Designing a helical minibinder for pig galectin-4

A methionine lies exposed on a beta sheet in the galectin domain of pig galectin-4, with nonpolar neighbours beside it and charged side chains nearby. This surface is the target for a 93-residue minibinder.

Target sequence: YYKPIPGGLRVGMSVYIQGVANEHMKRFFVNFVVGQGPGADVAFHFNPRFDGWDKVVFNSQQDGKWGNEEKKRSMPFRKAPAFELVIMVLPEHYKVVVNGDPFYEFGHRIPVQLVTHLQVDGDLTLQSINFI

Starting binder: NSRRDIRRNLPAIVEAIDLVWRFLAKGRGADEANRAIKEVLRRLRNKRAREALQKVRDKLLQIAEAGEVKEEGAREAKEAIRKFMRVVVALNQ

Here is the predicted structure of the unmutated complex.
């Protein structure tokens, strides 16, 4: 999945992602991207990893370089059951909520209004994406 | 219409729900969360959204009156939030 966010991203919006983590899942990610094409900046990178110690990695990318990695050694996703992922855009951070439980807050590094695209890829099956 | 009603109020909705989550996690801030919900209820027109948000407020007040955030009460409040947010998504489509 790689598509424009209708009207662009702004504080007060939320992204609702329903999906299933595959039985063979190693990783999947969600990006808020500044534009499109090679080298586009990533304002928000959300990356659950099952291939090693279970953890969720958060970062940004500017000019092809990853910023300071943030991680949480807690896995809110289970293999096989459908999940509900909500990413809320608040004034000071993105708030990640999984299956109704607040999980993490990632502070803004790149202005929210520069984000134009949502990217979702990796070891998952997407069921729906809703912007509100 | 309902979509416009929801969109106009989204920043206030998000703030109010975040304040409820913070109360559930920390055991303080119920008054601030309640005031934020009341402001959203004052502005929202759609009956379905108002009714679902009122259920969130009812759980908030019940927990605040009990003086302690117990695990079961917190779980019930989070489920009420989840139901409210599903209504918001449906009306925004």
């Amino acid at each position: 999945y790689y598509k424009p966010i209708p009207g662009g991203l702004r504080v007060g919006m939320s992204v609702y992602i329903q999906g299933v983590a595959n039985e063979h899942m190693k990783r999947f990610f969600v990006n808020f991207v500044v534009g499109q094409g090679p080298g586009a900046d990533v304002a928000f990178h959300f990356n659950p990893r099952f291939d090693g110690w279970d953890k969720v990695v958060f970062n940004s990318q500017q000019d092809g370089k990853w910023g300071n990695e943030e991680k949480k050694r807690s896995m809110p996703f289970r293999k096989a059951p459908a999940f509900e992922l909500v990413i809320m855009v608040l004034p000071e951070h993105y708030k990640v909520v999984v299956n109704g439980d607040p999980f993490y807050e990632f502070g803004h590094r790149i202005p929210v209004q520069l984000v134009t695209h949502l990217q979702v890829d990796g070891d998952l099956t997407l069921q729906s994406i809703n912007f509100i | 219409n309902s979509r416009r009603d929801i969109r106009r109020n989204l920043p206030a909705i998000v703030e109010a729900i975040d304040l409820v989550w913070r109360f559930l996690a920390k055991g303080r801030g119920a008054d601030e969360a309640n005031r934020a919900i009341k402001e959203v209820l004052r502005r929202l027109r759609n009956k379905r959204a108002r009714e679902a948000l009122q259920k969130v407020r009812d759980k908030l007040l019940q927990i605040a009156e009990a003086g302690e955030v117990k695990e079961e009460g917190a779980r019930e409040a989070k489920e009420a939030i989840r139901k409210f947010m599903r209504v918001v998504v449906a009306l925004n489509q």

Every structure and binding outcome here is computed, not measured.

At the start, binder helix 1 lays V14 and W21 against target M88, while its D18 and R22 form salt bridges with target K95 and E105. Binder helix 4 offers K78, R82 and R86 to the target's acidic D101 and E84, and rests V89 on target Y16, N130 and I132. Swaps always refer to the binder, and each trial builds on the best design so far.

1. What does N1S/V14I/A25E do? Prediction: It ranks level with the start, which is retained. In helix 1, isoleucine keeps valine's contact with target M88 but loses target L90. Binder positions 1 and 25 make no lasting contact before or after.

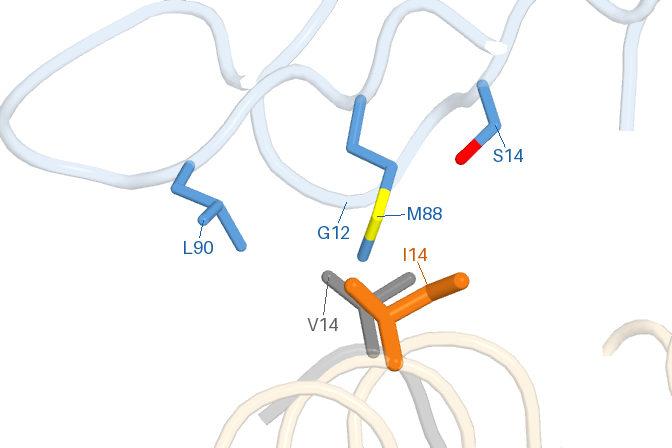
V14I beside target M88 and L90, with the old side chain gray, the new one orange and target residues blue. Only one of the repeated predictions is pictured each time, with dashes for its possible hydrogen bonds; the text counts only contacts that most of the models share.

2. How does W21V/K78H/V89F fare? Prediction: It scores far below the start and is dropped. No reliable pose emerges. The swaps remove a broad ring from target M88, K95, V97 and P102, take away the lysine paired with target D101, and add bulk near target Y16. Any of these could be responsible.

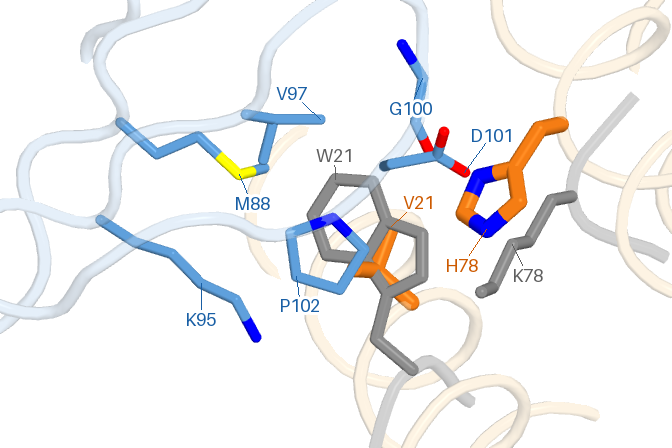
W21V and K78H with target M88, K95, V97, D101 and P102.

3. What follows from W21I/R22N/M85P? Prediction: Binding is predicted to be far weaker, so the start stays. The binder cannot be placed with confidence. It gives up the W21 ring and the arginine that pairs with target E105, while proline, replacing a methionine on target Y16, may distort helix 4.

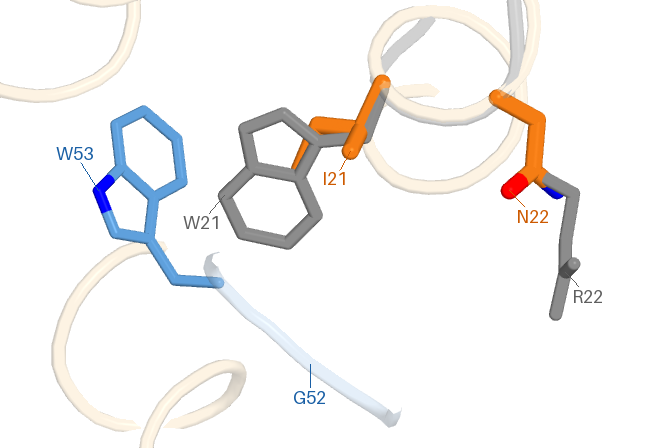
W21I and R22N near target G52 and W53, with the earlier binder superposed on this trial's pose.

4. Where does A12E/V14T/M85Q rank? Prediction: Lower than the start, and it is discarded. Binder T14 keeps valine's packing and adds a hydrogen bond to the backbone of target G12. Binder Q85 loses methionine's contact with target Y16, a possible cost, while binder position 12 stays out of the interface.

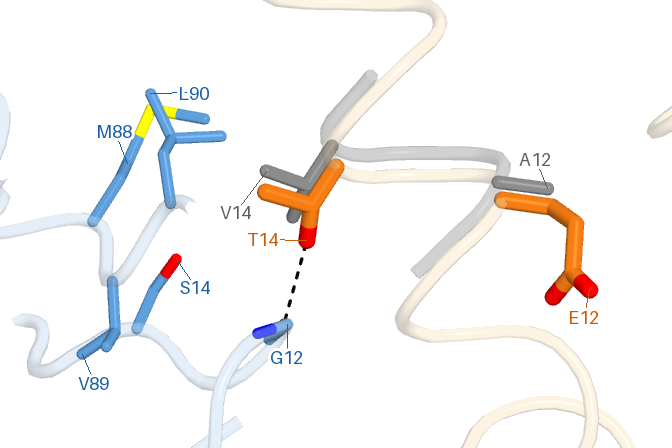
V14T and A12E with target G12, M88 and L90.

5. What is the effect of V14T/W21H/F23Y? Prediction: It comes out far ahead and becomes the best design so far. Histidine preserves tryptophan's packing against target K95, V97 and P102 and adds a hydrogen bond to K95. It leaves target M88, which binder I17 now meets. Binder T14 again bonds to target G12, and position 23 makes no steady contact. A compact polar ring may suit the lysine's surroundings, though no swap is tested alone.

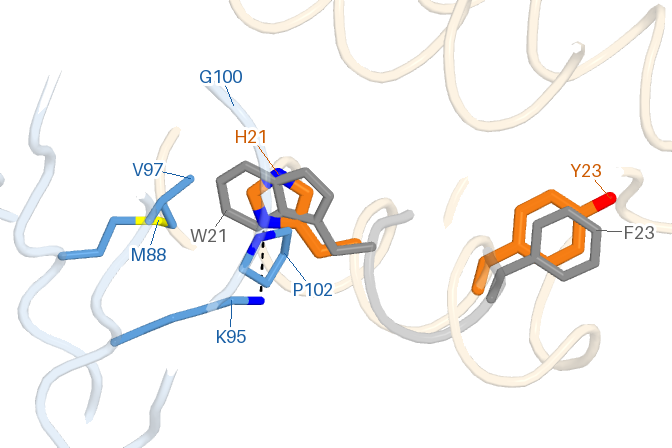
W21H and F23Y with target M88, K95, V97 and P102.

6. How does T14V/H21F/Q93V compare? Prediction: It roughly ties and is not adopted. The swaps remove hydrogen bonds to target G12, K95 and N130, but phenylalanine reaches target M88 and binder V88 meets target I132. Nonpolar packing may offset the lost bonds.

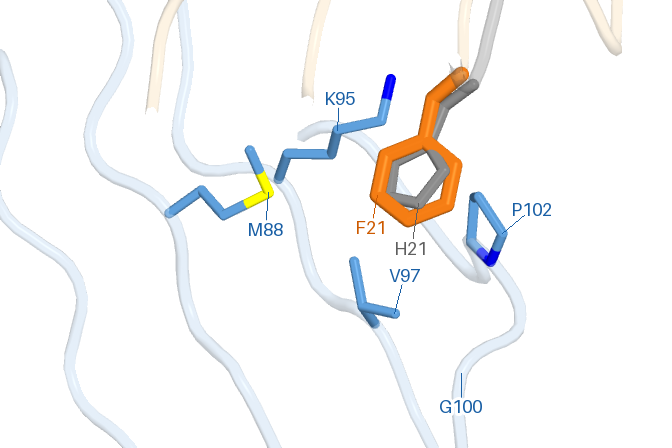
H21F among target M88, K95, V97 and P102.

7. What happens with P11E/I81V/M85Q? Prediction: It scores below the best design so far and is set aside. Binder Q85 gains a hydrogen bond to target Y16, position 11 still only grazes the target, and position 81 stays clear. These contacts do not explain the decline.

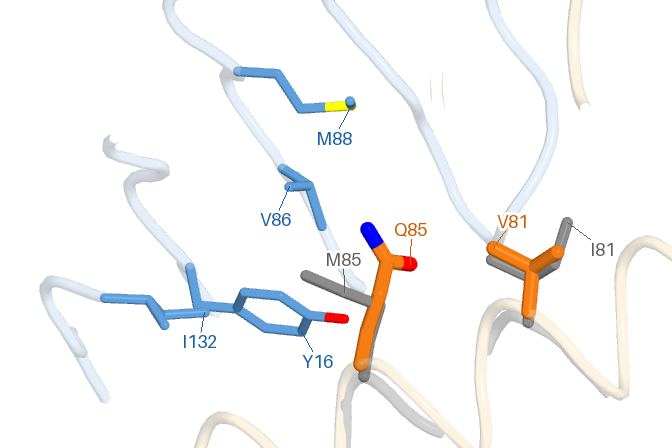
M85Q and I81V with target Y16, V86, M88 and I132.

8. How does L10A/V20T/R82Q turn out? Prediction: It ranks slightly higher, and all three swaps carry forward. Alanine still reaches target I132, now joined by binder V88. In helix 4, glutamine trades arginine's salt bridge with target E84 for a hydrogen bond and releases target N99. Binder position 20 has no steady partner, and the source of the small gain is unclear.

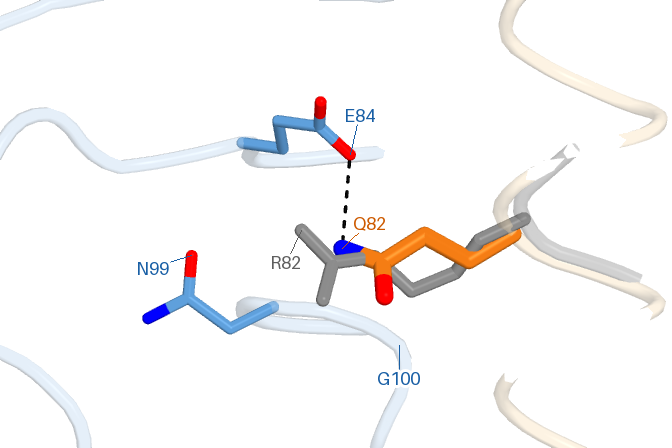
R82Q beside target E84, N99 and G100.

9. What does A10F/P11H/R86N do? Prediction: It falls far behind and is dropped. Its placement is uncertain. Beforehand, binder A10 and P11 lie against target I132 and G12, and binder R86 pairs with target E84. Crowding in helix 1 and the missing charge in helix 4 are both plausible causes.

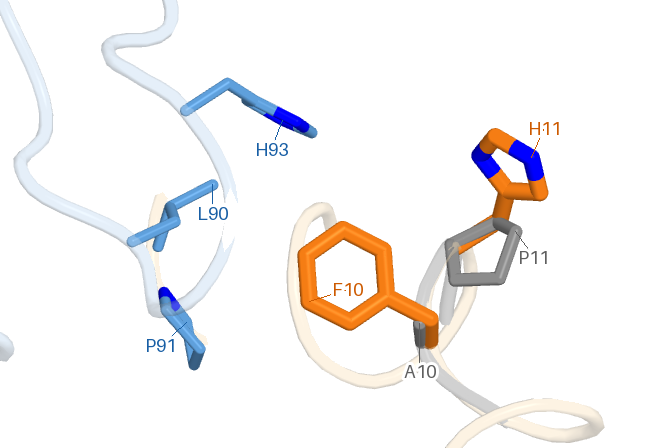
A10F and P11H near target L90, P91 and H93, with the earlier binder superposed on this trial's pose.

10. Where does A10S/P11H/D18Q land? Prediction: It is expected to bind far more weakly and is not kept. Serine only brushes target I132, while histidine maintains proline's contact with target G12. Glutamine replaces the salt bridge to target K95 with a hydrogen bond. Binder H21 also loses its bond to K95, and binder R22 its links to target H93 and E105, suggesting that these polar contacts depend on one another.

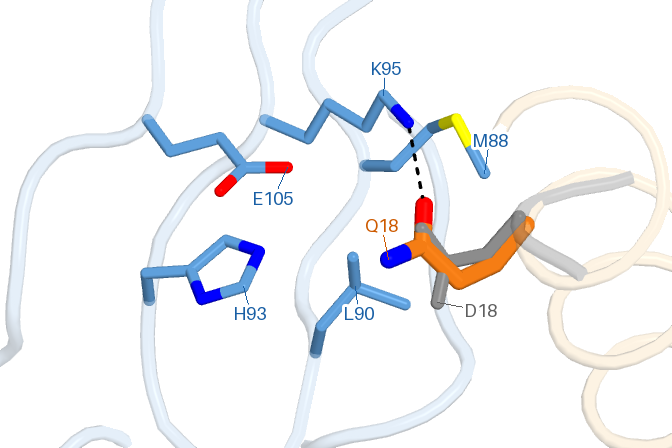
D18Q with target L90, H93, K95 and E105.

11. What comes of I6S/K78R/Q82R? Prediction: The ranking hardly moves, and the best design so far stands. Either basic residue at binder position 78 pairs with target D101. Binder R82 regains its salt bridge to target E84 and bonds to N99, but binder N92 loses its bond to target F131, and position 6 its faint contact with target I132.

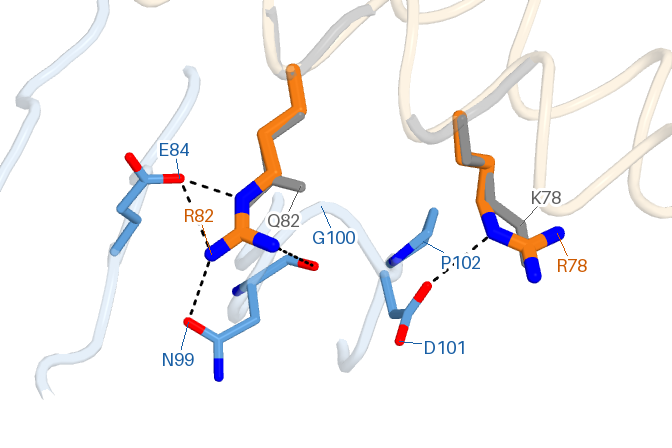
Q82R and K78R with target E84, N99 and D101.

12. How does T14I/N34D/Q82R fare? Prediction: It scores slightly above the best design so far and replaces it. Isoleucine gives up threonine's hydrogen bond but offers more nonpolar surface to target G12, M88 and L90. Arginine restores the charge pair with target E84 and bonds to N99, while position 34, in binder helix 2, is off the interface. Since Q82R also appears in a tie, it may not explain the gain alone.

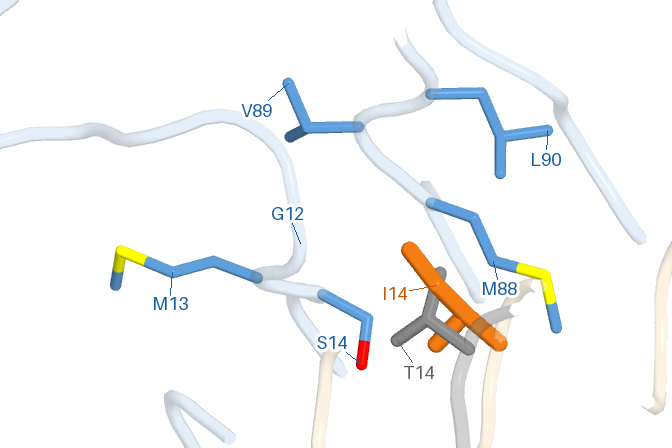
T14I against target G12, M88 and L90.

13. What is the effect of S2P/I17V/R75Q? Prediction: It comes out about even and is not adopted. Valine reaches target M88 as isoleucine does, so a slightly shorter branched side chain seems tolerated. Binder position 2 remains free, and binder Q75 merely skims target D101.

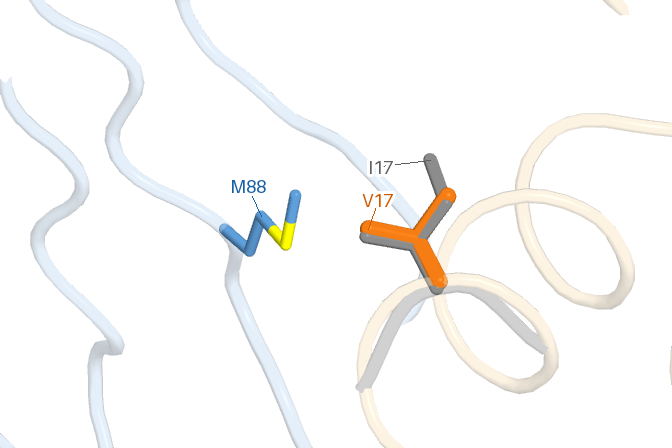
I17V next to target M88.

14. What happens with I17L/D18Y/V88F? Prediction: It ranks far lower and is discarded. The model finds no dependable pose. Tyrosine removes the charge facing target K95, leucine reshapes the side chain that meets target M88, and phenylalanine adds bulk where valine meets target I132. Their effects cannot be separated.

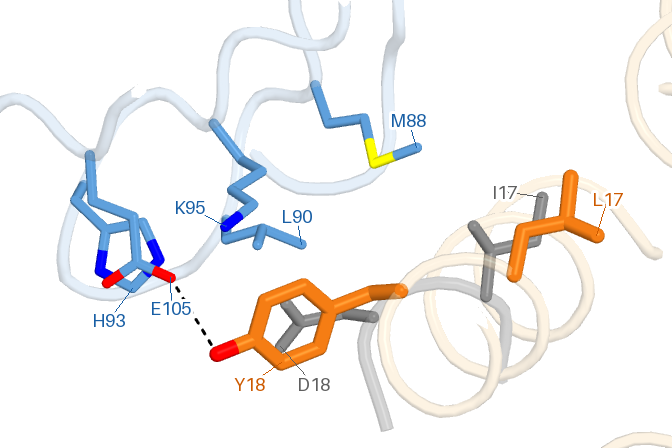
D18Y and I17L with target M88, L90, K95 and E105.

15. How does I14L/I17Y/R86N compare? Prediction: Far weaker binding is computed, and the swaps are rejected. The binder shifts, with position 14 leaving target G12, M88 and L90 for target S14. Binder Y17 bonds to target E84 instead of covering M88, and binder N86 bonds to target Q18 instead of E84. Tyrosine may be too large for the original fit.

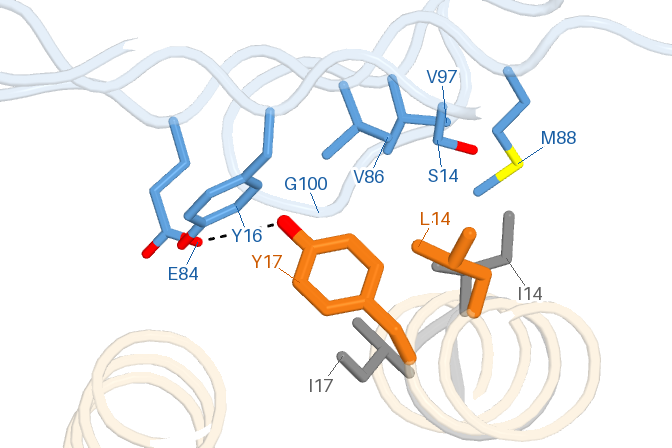
I14L and I17Y near target S14, E84, V86 and M88, with the earlier binder superposed on this trial's pose.

16. Where does R82Q/N92F/Q93S rank? Prediction: About level, so nothing carries forward. Glutamine again holds target E84 through a hydrogen bond in place of a salt bridge. At the binder's tail, phenylalanine exchanges a backbone bond to target F131 for packing, and serine loses the bond to target N130. These positions appear adaptable.

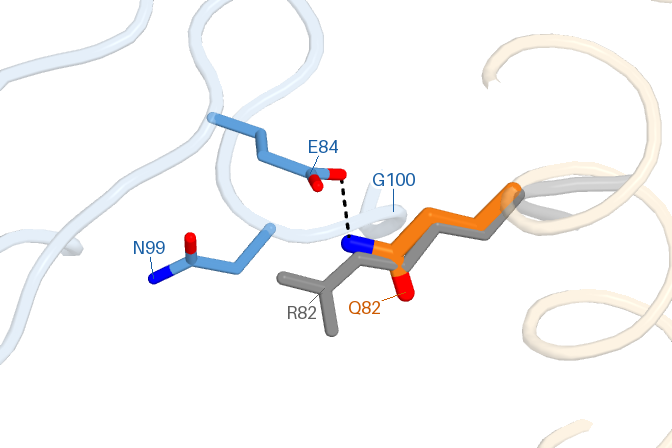
R82Q with target E84, N99 and G100.

17. What follows from I14T/G73E/M85Q? Prediction: It scores much the same and is not kept. Threonine loses target L90 but hydrogen-bonds to target G12 and S14. Glutamine replaces methionine's glancing contacts with a bond to target Y16, and binder position 73 stays unengaged. M85Q therefore does not always accompany a decline.

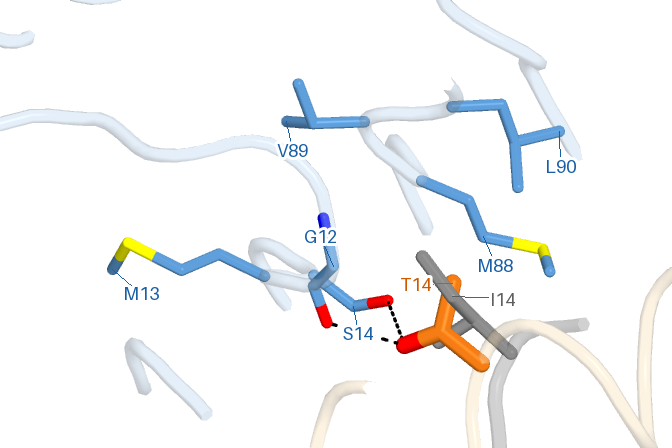
I14T beside target G12, S14, M88 and L90.

18. What does P11Q/H21Q/V89I do? Prediction: It comes out behind and is dropped. Binder Q21 keeps the hydrogen bond to target K95 but loses the ring's packing on K95 and V97. Binder positions 11 and 89 retain their partners, though A10 and N92 no longer rest on target I132. Thinner packing may account for the loss.

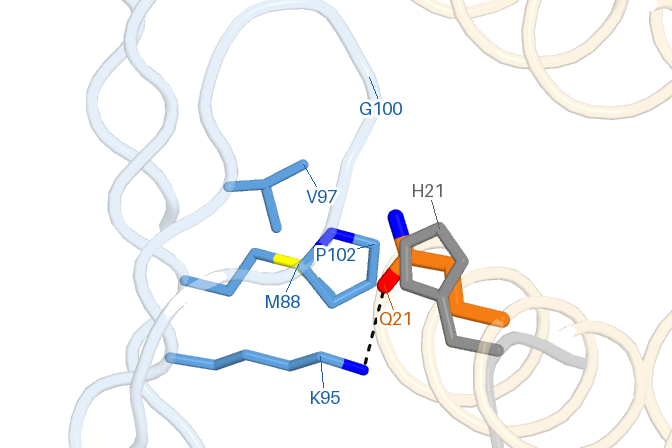
H21Q with target K95, V97 and P102.

The overall best is the design from trial 12, which ranks far above the start and has a confidently predicted interface. Its net swaps are L10A/V14I/V20T/W21H/F23Y/N34D.

Final binder: NSRRDIRRNAPAIIEAIDLTHRYLAKGRGADEADRAIKEVLRRLRNKRAREALQKVRDKLLQIAEAGEVKEEGAREAKEAIRKFMRVVVALNQ

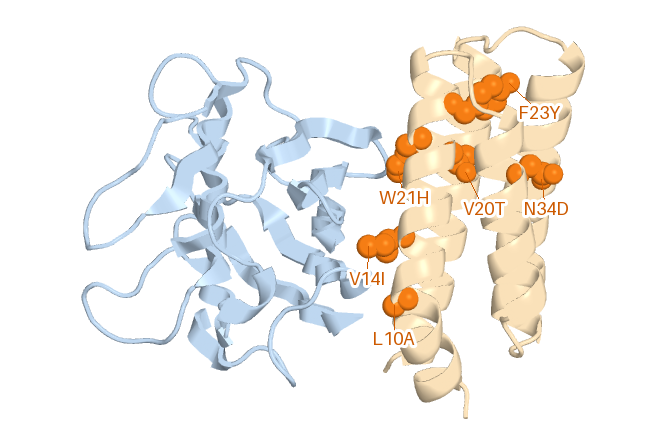
The final complex, with the target pale blue, the binder pale orange and side chains that differ from the start as orange spheres.

The predictions favor a helix that covers target M88 and L90 with beta-branched side chains: isoleucine, valine or threonine at binder position 14, and isoleucine or valine at 17. Beside target K95, they favor aspartate at binder position 18 and a compact ring, histidine or phenylalanine, at 21, with binder R22 reaching target H93 and E105. From helix 4, positive charges at 78 and 86 complement target D101 and E84, while 82 accepts arginine or glutamine. Small nonpolar residues at binder positions 10, 88 and 89 surround target I132.

Because the swaps come in groups, the cautions are inferences. The predictions argue against replacing binder P11, removing the charge at 18 or 86, losing the ring at 21, putting proline within helix 4, or placing bulky aromatic side chains at 10, 17, 88 or 89.